Design review of a minibinder against a mycobacterial G39P domain protein

The surface under review runs from the end of an arginine-bearing helix, along a proline-rich loop, to a helix with exposed aromatic and aliphatic side chains. It belongs to the replicative helicase inhibitor G39P N-terminal domain-containing protein of Mycobacterium. All structures and binding effects here are computed, not measured, and could be mistaken.

Target sequence: MITAEDVLDALTKAAAYDTSHTPKTSNILIAAWVEHFQQYAPAVQRADLLAAVSEYHREPRDRMLQPADLSAIARALRRDNTSDEPPPAPPAAEPADYPPHWTPTHRVNAYWAALNAHTTPASQDEWENLLKQAANQEHAQ

Starting minibinder, 66 residues: SSPADEVLYDLADLAEEFPDYAPLLRAIYADVRRSEPEFDAEYERQLRELLAEIRRRGEEDRRRRQ

Here is the predicted structure of the unmutated complex.
């Protein structure tokens, strides 16, 4: 989790690259940056943030640095450290196979149904029942 | 990286941050990875809407605990 010290160090590094487009540090600004990373890039570590400053400045920049400019890069850099493939989620179990004719929309509707039912189906039968229930509710509306 | 890879990274990140949603997010991750040949812009858009809602619910839950 990114800390206030990490943000201060990142902004200090960014100012070394481009003082005129790096916001001046203050307690309020640093807190806002910490909140941004907690909300939008919670898995980013200090090393990713500092490397993102360097990566951001590989190109000339013509506007004030904002936290979203770095959080997107830092998330990408965190993944690049593990390979071109995304890091595996350590699944306790994978869902059962969907019927072969399910479209991506059917799959997303199943995800919504599971979210709203506060459940994680563990078998193909459970997924099918959940989708049938969701489809019936959609048609009744 | 591909748009599918970006969604997979975002799913993994969200699962780490919001443990209450991690079992569901891992199941979605496995399904998206398995359906990668069928991944298109509409599937991505729908997944992004779902992920945004899960984040919103998780942030609300966290704020209520703080």
């Amino acid at each position: 989790m990114i800390t206030a010290e990490d943000v201060l160090d990142a902004l200090t590094k960014a100012a070394a690259y481009d003082t005129s487009h790096t916001p001046k540090t203050s307690n309020i600004l640093i807190a806002a940056w910490v909140e941004h990373f907690q909300q939008y890039a919670p898995a980013v570590q200090r090393a990713d943030l500092l490397a993102a400053v360097s990566e951001y400045h590989r190109e000339p920049r013509d506007r004030m640095l904002q936290p979203a400019d770095l959080s997107a890069i830092a998330r990408a850099l965190r993944r690049d450290n593990t390979s071109d493939e995304p890091p595996p989620a350590p699944p306790a179990a994978e869902p059962a196979d969907y019927p072969p004719h399910w479209t991506p929309t059917h799959r997303v509707n199943a995800y919504w149904a599971a979210l709203n039912a506060h459940t994680t189906p563990a078998s193909q039968d459970e997924w099918e029942n959940l989708l049938k229930q969701a489809a019936n509710q959609e048609h009744a509306q | 990286s591909s748009p599918a890879d970006e969604v997979l990274y975002d799913l993994a990140d969200l699962a780490e941050e919001f443990p209450d949603y991690a079992p569901l997010l891992r199941a979605i991750y496995a399904d998206v990875r398995r359906s990668e040949p069928e991944f298109d812009a509409e599937y991505e858009r729908q997944l992004r809407e779902l992920l945004a809602e899960i984040r919103r619910r998780g942030e609300e839950d966290r704020r209520r605990r703080q």

The binder's helix 1 meets the target's Arg75, Arg78 and Arg79. Helix 2 spans the loop and target Tyr111, while helix 3 lies along target Val108, Trp112 and Leu115. Mutations are always in the binder, and each variant is built on and compared with the incumbent, the best design so far.

The first variant combines Glu38→Asp in helix 2 with Glu59→His in helix 3. Glu38 forms a salt bridge with target Arg107, and Glu59 has no stable partner. The pair has essentially no predicted effect on binding and is set aside. The shorter Asp38 only grazes target Pro104 and Arg107, while His59 meets target Met1. Either the bridge is worth little here or the new contact offsets its loss.

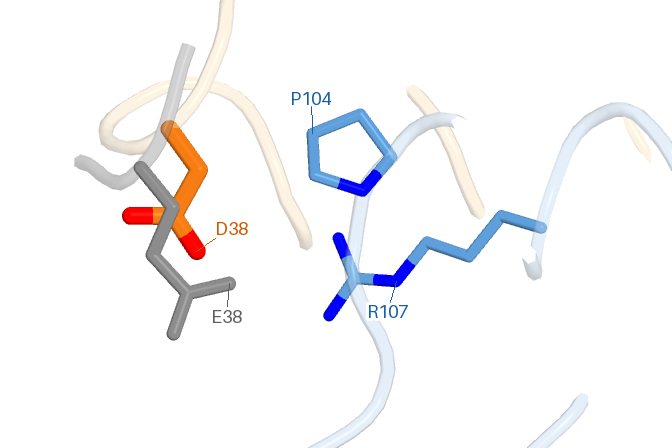
Glu38→Asp beside target Pro104 and Arg107, with the old side chain gray, the new one orange and target residues blue. Throughout, dashed lines are the polar contacts of just the one model drawn; the text counts only contacts that most of the models share.

Tyr29→Phe removes a hydroxyl from a helix 2 ring that brushes target Pro87, Pro88 and Ala89, and Arg62→Asn changes an unengaged helix 3 residue. Incorporating them is expected to leave affinity about the same, so the incumbent stays. Neither new residue holds a target contact, and there was probably little to lose in this pose.

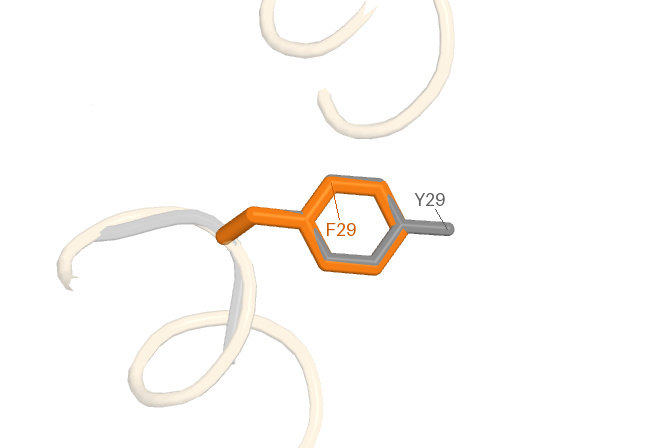
Tyr29→Phe, with the old binder overlaid on the new pose and no target residue near enough to draw.

Ala27→Leu enlarges a helix 2 residue resting on target Pro95, and Glu49→Phe replaces one in helix 3 that skims target Trp112. The computed change in binding is negligible, and neither is kept. Leu27 reaches target Thr120 and Trp127, but binder Leu24 loses its backbone hydrogen bond to that threonine, so gains and losses may cancel. Phe49 still only skims target Trp112.

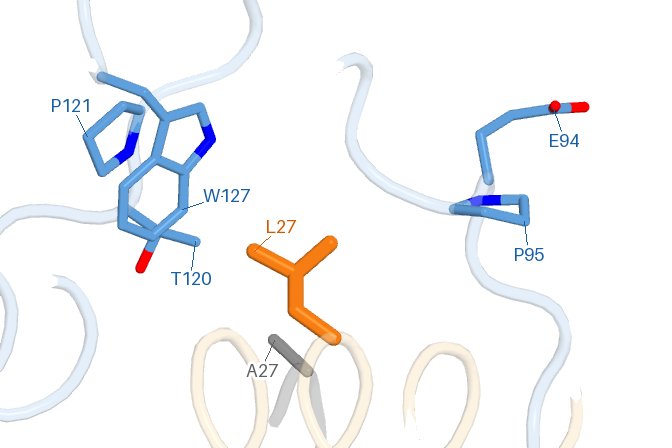
Ala27→Leu among target Pro95, Thr120 and Trp127.

Glu17→Asp shortens a helix 1 residue lightly touching target Gln39, alongside Arg55→Trp at a helix 3 position with no regular partner. The variant is predicted to be affinity-neutral and is dropped. Asp17 makes no lasting contact, and Trp55 lies against target Met1, apparently to little benefit.

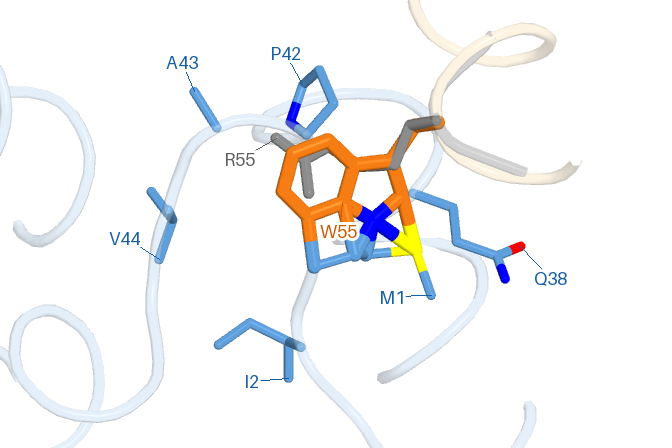
Arg55→Trp near target Met1, Ile2 and Pro42, with the old binder overlaid on the new pose.

Tyr9→Glu and Tyr43→Glu replace rings that sit against target Arg79 from helix 1 and against target Pro104 and Val108 from helix 3, respectively. The prediction is unfavorable, and the starting design remains the incumbent. No reliable bound arrangement emerges, so the new contacts are unknown. Trading aromatic packing for charge is a plausible cause, though the cost cannot be divided between the sites.

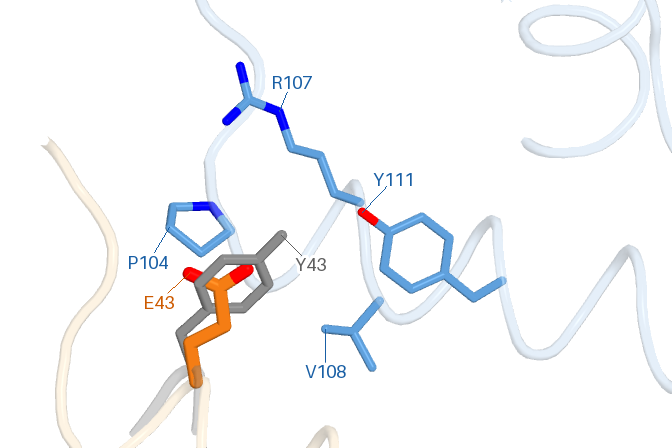
Tyr43→Glu, overlaid on the earlier pose beside target Pro104, Arg107, Val108 and Tyr111.

Tyr9→Trp enlarges the ring on target Arg79, accompanied by Glu17→Asp near target Gln39. Incorporating the pair is predicted to boost affinity, and this variant becomes the incumbent. Trp9 keeps target Arg79 and adds target Thr82 and Pro87, and binder Leu8 also settles on that proline. Asp17 has no firm contact and has already appeared in a neutral variant, so the likelier source of the gain is the broad indole bridging the target's helix and loop.

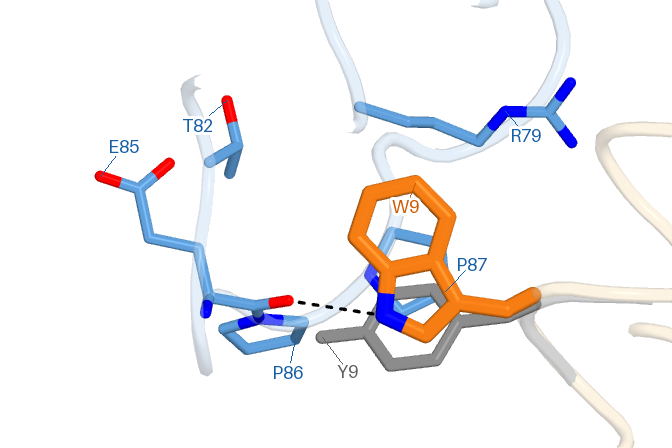
Tyr9→Trp with target Arg79, Thr82 and Pro87, the old binder overlaid on the new pose.

Trp9→Leu replaces the indole on target Arg79, Thr82 and Pro87, while Asp13→Ser replaces a helix 1 carboxylate paired with the same arginine. Modelled binding decreases, and the incumbent stands. Neither new side chain engages the target, the binder shifts, and its Leu8 and Tyr29 lose contacts with target Pro87. Reduced packing and the missing salt bridge could both contribute.

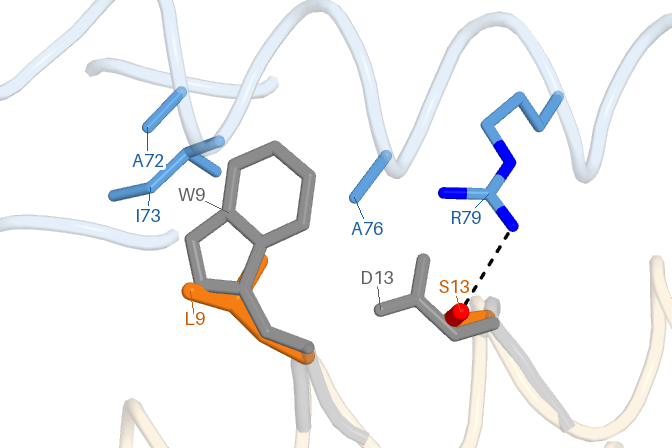
Trp9→Leu and Asp13→Ser near target Ala76 and Arg79, with the old binder overlaid on the new pose.

Asp13→Tyr alters the same salt-bridging position. With it comes Leu24→Gln in helix 2, where leucine contacts target Tyr111 and Leu115 and makes a backbone hydrogen bond to target Thr120. The prediction classes this variant as affinity-reducing, and it is discarded. In a shifted pose, Tyr13 finds no partner, while Gln24 touches target Ala114 and bonds to the backbone of target Thr119. That polar contact probably cannot repay the lost charge pair and hydrophobic packing.

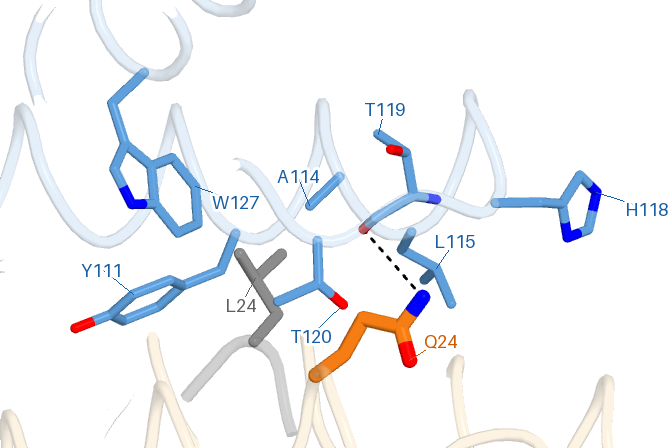
Leu24→Gln among target Tyr111, Ala114, Leu115, Thr119 and Thr120.

Trp9→Glu puts an acid where the indole meets target Arg79, Thr82 and Pro87, and Ala30→Asn extends a helix 2 residue grazing target Pro95 and Ala96. The pair is computed to be unfavorable and is not retained. Asn30 now rests on target Pro95, but Glu9 holds nothing and the binder moves. Opposite charge to the target's arginine seems a poor substitute for a flat packing surface.

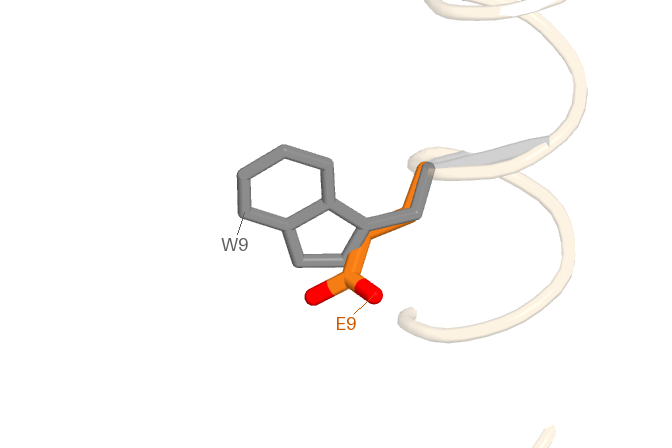
Trp9→Glu, with the old binder overlaid on the new pose and no target residue within drawing range.

Trp9→Asp and Ala30→Tyr revisit those sites, the first against target Arg79, Thr82 and Pro87, the second at the edge of target Pro95 and Ala96. Incorporating them is expected to reduce affinity, so the incumbent is unchanged. Neither makes a stable contact, the pose shifts, and binder Leu8 again leaves target Pro87. Leucine, glutamate and aspartate at position 9 share this pattern, suggesting that the indole helps seat helix 1 on the loop.

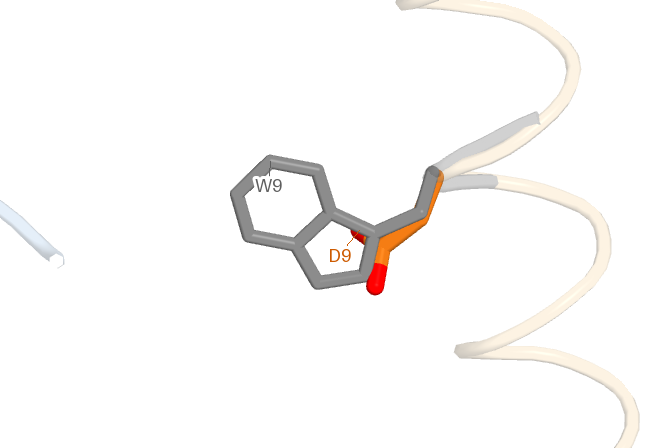
Trp9→Asp, with the old binder overlaid on the new pose and no target residue close enough to show.

Ala15→Gly and Asp17→Trp change helix 1 residues that have no consistent target partners. Predicted binding is about unchanged, and both are left behind. Gly15 brushes target Pro90 and Pro91. Trp17 spreads over target Met1, Gln38, Pro42 and Ala43 and hydrogen-bonds to that proline's backbone. The contacts do not explain why this added packing brings no gain.

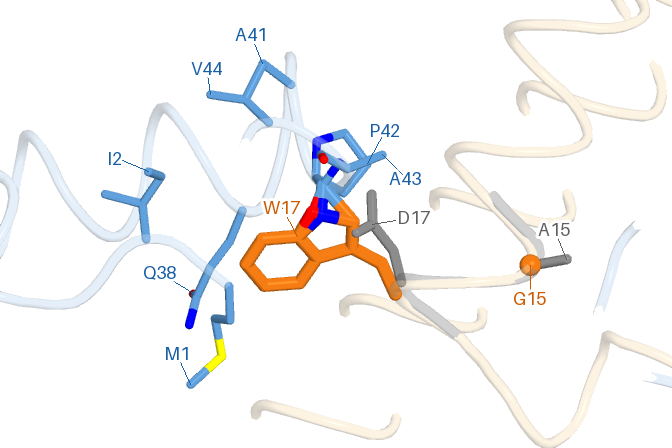
Asp17→Trp and Ala15→Gly with target Met1, Gln38, Pro42 and Ala43, the old binder overlaid on the new pose.

Asp5→Glu lengthens a free helix 1 residue. Asp31→Trp replaces a helix 2 residue that hydrogen-bonds to target Tyr98 and Tyr111 and forms a salt bridge with target Arg107. The variant is modelled as affinity-enhancing, and both mutations enter the incumbent. Trp31 nestles among target Asp97, Tyr98, Trp102, Arg107, Tyr111 and Trp127 and bonds to the backbone of target Ala96. Glu5 only grazes target Arg79 and Pro87, although binder Glu6 gains a salt bridge to that arginine. Neither mutation is isolated, but filling an aromatic pocket plausibly outweighs polar bonds for which water competes.

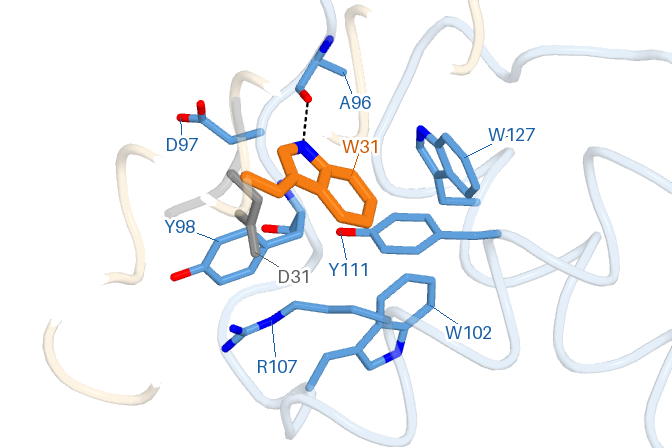
Asp31→Trp among target Ala96, Tyr98, Trp102, Arg107, Tyr111 and Trp127.

Trp9→Tyr and Trp31→Asp restore starting residues, replacing one indole on target Arg79, Pro87 and Pro88 and another in the aromatic pocket. Computed binding shows a large decrease, so both tryptophans stay. The pose shifts, and Tyr9 retains only target Arg79. Asp31 recovers polar bonds to target Arg107 and Tyr111 but does not reach target Trp102 or Trp127. The likely cost is lost burial at one or both sites.

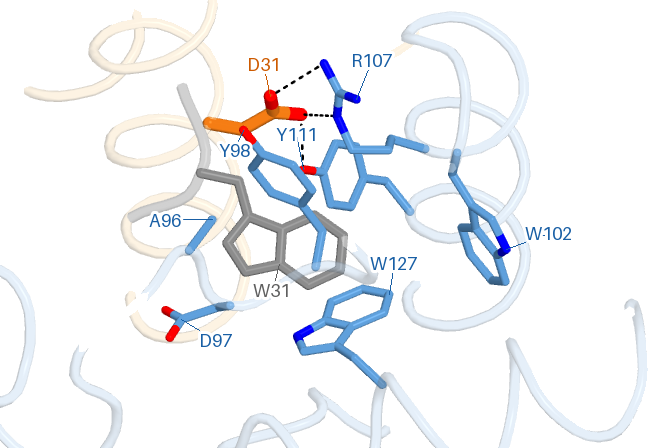
Trp31→Asp with target Tyr98, Trp102, Arg107, Tyr111 and Trp127.

Ala22→Val and Arg34→Glu both lie in helix 2, where Ala22 skims target Pro90 to Ala92 and Arg34 forms a salt bridge with target Asp97. The predicted effect is unfavorable, and neither is adopted. Val22 gains packing on target Pro91, but Glu34 merely brushes target Pro95, from which binder Arg26 and Ala27 withdraw. Presenting an acid to the target's aspartate probably contributes.

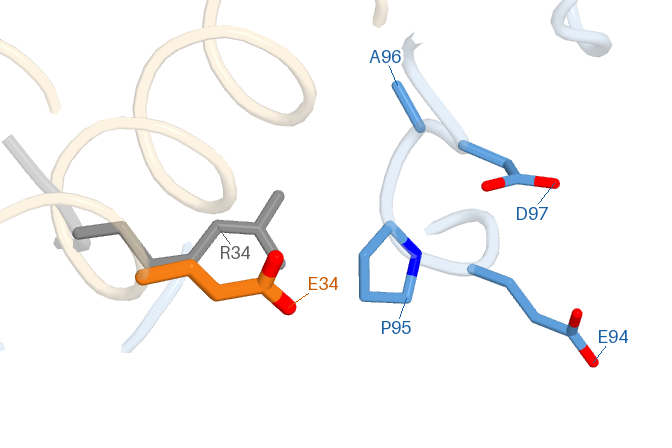
Arg34→Glu beside target Glu94, Pro95, Ala96 and Asp97.

Glu38→Arg reverses the charge paired with target Arg107, and Leu47→Phe enlarges a helix 3 residue against target Val108 and Tyr111. Predicted binding falls sharply, leaving the incumbent in place. Arg38 has no partner, and Phe47 touches the same residues as leucine did. Since the bridge was lost without evident cost in the Asp38 variant, charge repulsion or crowding by the ring may matter more than the missing bridge itself.

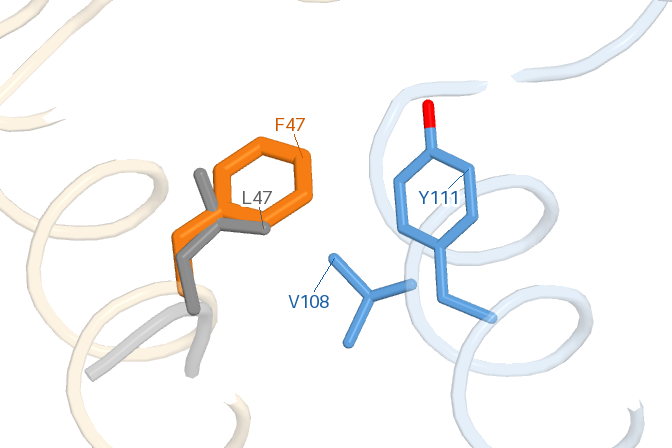
Leu47→Phe against target Val108 and Tyr111.

Tyr29→Ile replaces a ring that now lies along target Pro87 to Pro90 and hydrogen-bonds to the backbone of target Pro87. Leu50→Phe changes a helix 3 contact with target Tyr111 and Trp112. The variant is predicted to be affinity-reducing and is set aside. Phe50 adds target Leu115, but Ile29 loses the loop. The tyrosine may matter more now than when it only brushed the loop, although a cost from Phe50 cannot be excluded.

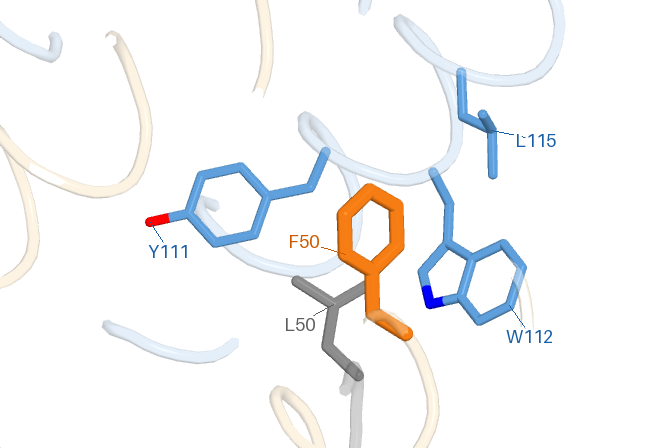
Leu50→Phe against target Tyr111, Trp112 and Leu115.

Trp9→Tyr narrows the ring on target Arg79, Pro87 and Pro88, and Gln46→Leu changes a helix 3 neighbor of target Val108. The pair is computed to be strongly unfavorable and is dropped. Leu46 keeps its partner, while Tyr9 loses target Pro88 and binder Ala15 and Arg26 give up some loop contacts. With Trp31 still present, this suggests that Trp9 matters in its own right, though Leu46 may share the blame.

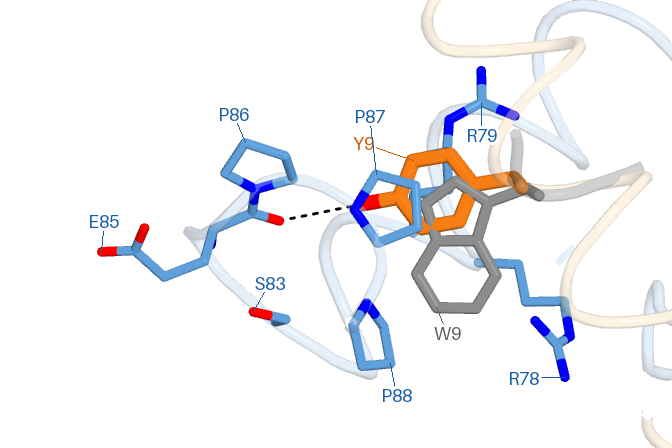
Trp9→Tyr near target Arg79, Pro87 and Pro88.

Asp10→Tyr changes a helix 1 residue in glancing contact with target Arg75 and Arg79. Arg26→Pro replaces a helix 2 side chain that runs along target Ala89, Pro90, Ala92 and Pro95 and pairs with target Glu94. Incorporating them is expected to reduce affinity greatly, and the incumbent holds. Tyr10 is unengaged, and Pro26 keeps only target Pro90. Proline lacks arginine's reach and charge and may also distort the helix.

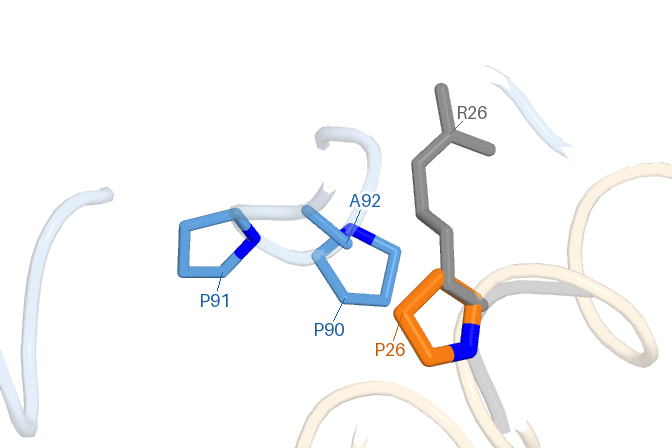
Arg26→Pro beside target Pro90, Pro91 and Ala92, with the old binder overlaid on the new pose.

Glu5→Trp replaces a residue grazing target Arg79 and Pro87, and Tyr21→His shrinks a helix 2 ring resting on target Leu115. Predicted binding increases, and both mutations are kept. Trp5 lies across target Glu85, Pro86 and Pro87, whereas His21 only skims target Leu115. Binder Arg26 also gains a hydrogen bond to the backbone of target Pro90. Wider coverage of the loop is the likely reason, though the mutations are not tested apart.

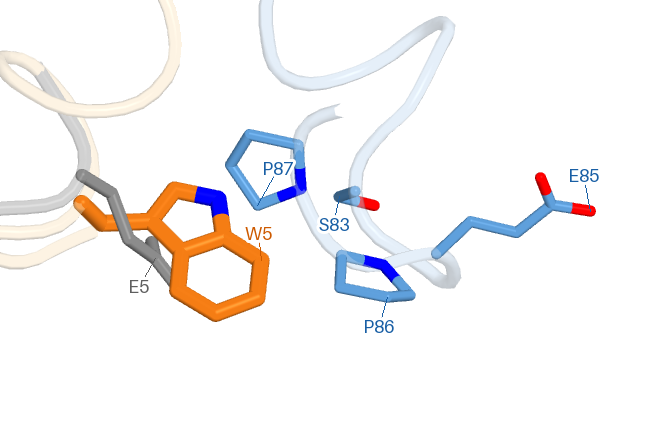
Glu5→Trp with target Ser83, Glu85, Pro86 and Pro87.

This last variant is the best overall and is predicted to bind far better than the start. Its net mutations are Asp5→Trp, Tyr9→Trp, Glu17→Asp, Tyr21→His and Asp31→Trp.

Final sequence: SSPAWEVLWDLADLAEDFPDHAPLLRAIYAWVRRSEPEFDAEYERQLRELLAEIRRRGEEDRRRRQ

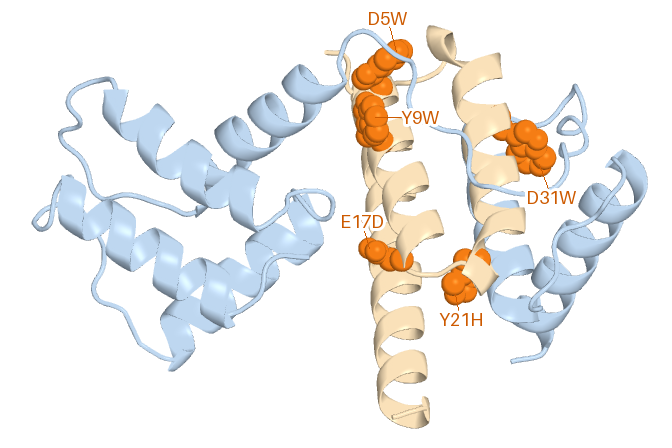
The final complex, with the target pale blue, the binder pale orange and side chains that differ from the start as orange spheres.

The predictions favor broad aromatic faces along the target's proline-rich loop, supplied by binder Trp5, Trp9 and Tyr29, with Arg26 adding reach and hydrogen bonds to the loop backbone. They also favor binder Trp31 in the pocket lined by target Tyr98, Trp102, Tyr111 and Trp127. Binder Leu24, Tyr43, Leu47 and Leu50 cover the hydrophobic helix, and at the rim binder Arg34 and Glu38 complement target Asp97 and Arg107, respectively.

With the caution that every mutation comes paired with another, the predictions disfavor smaller or acidic residues at binder position 9, reversed charges at 34 and 38, proline at 26, and loss of the ring at 29. Glutamine at 24, glutamate at 43 and phenylalanine at 47 or 50 also appear only in variants predicted to bind less well. Added contacts around target Met1 bring no predicted gain, so the loop and the aromatic pocket look like the better places for large side chains.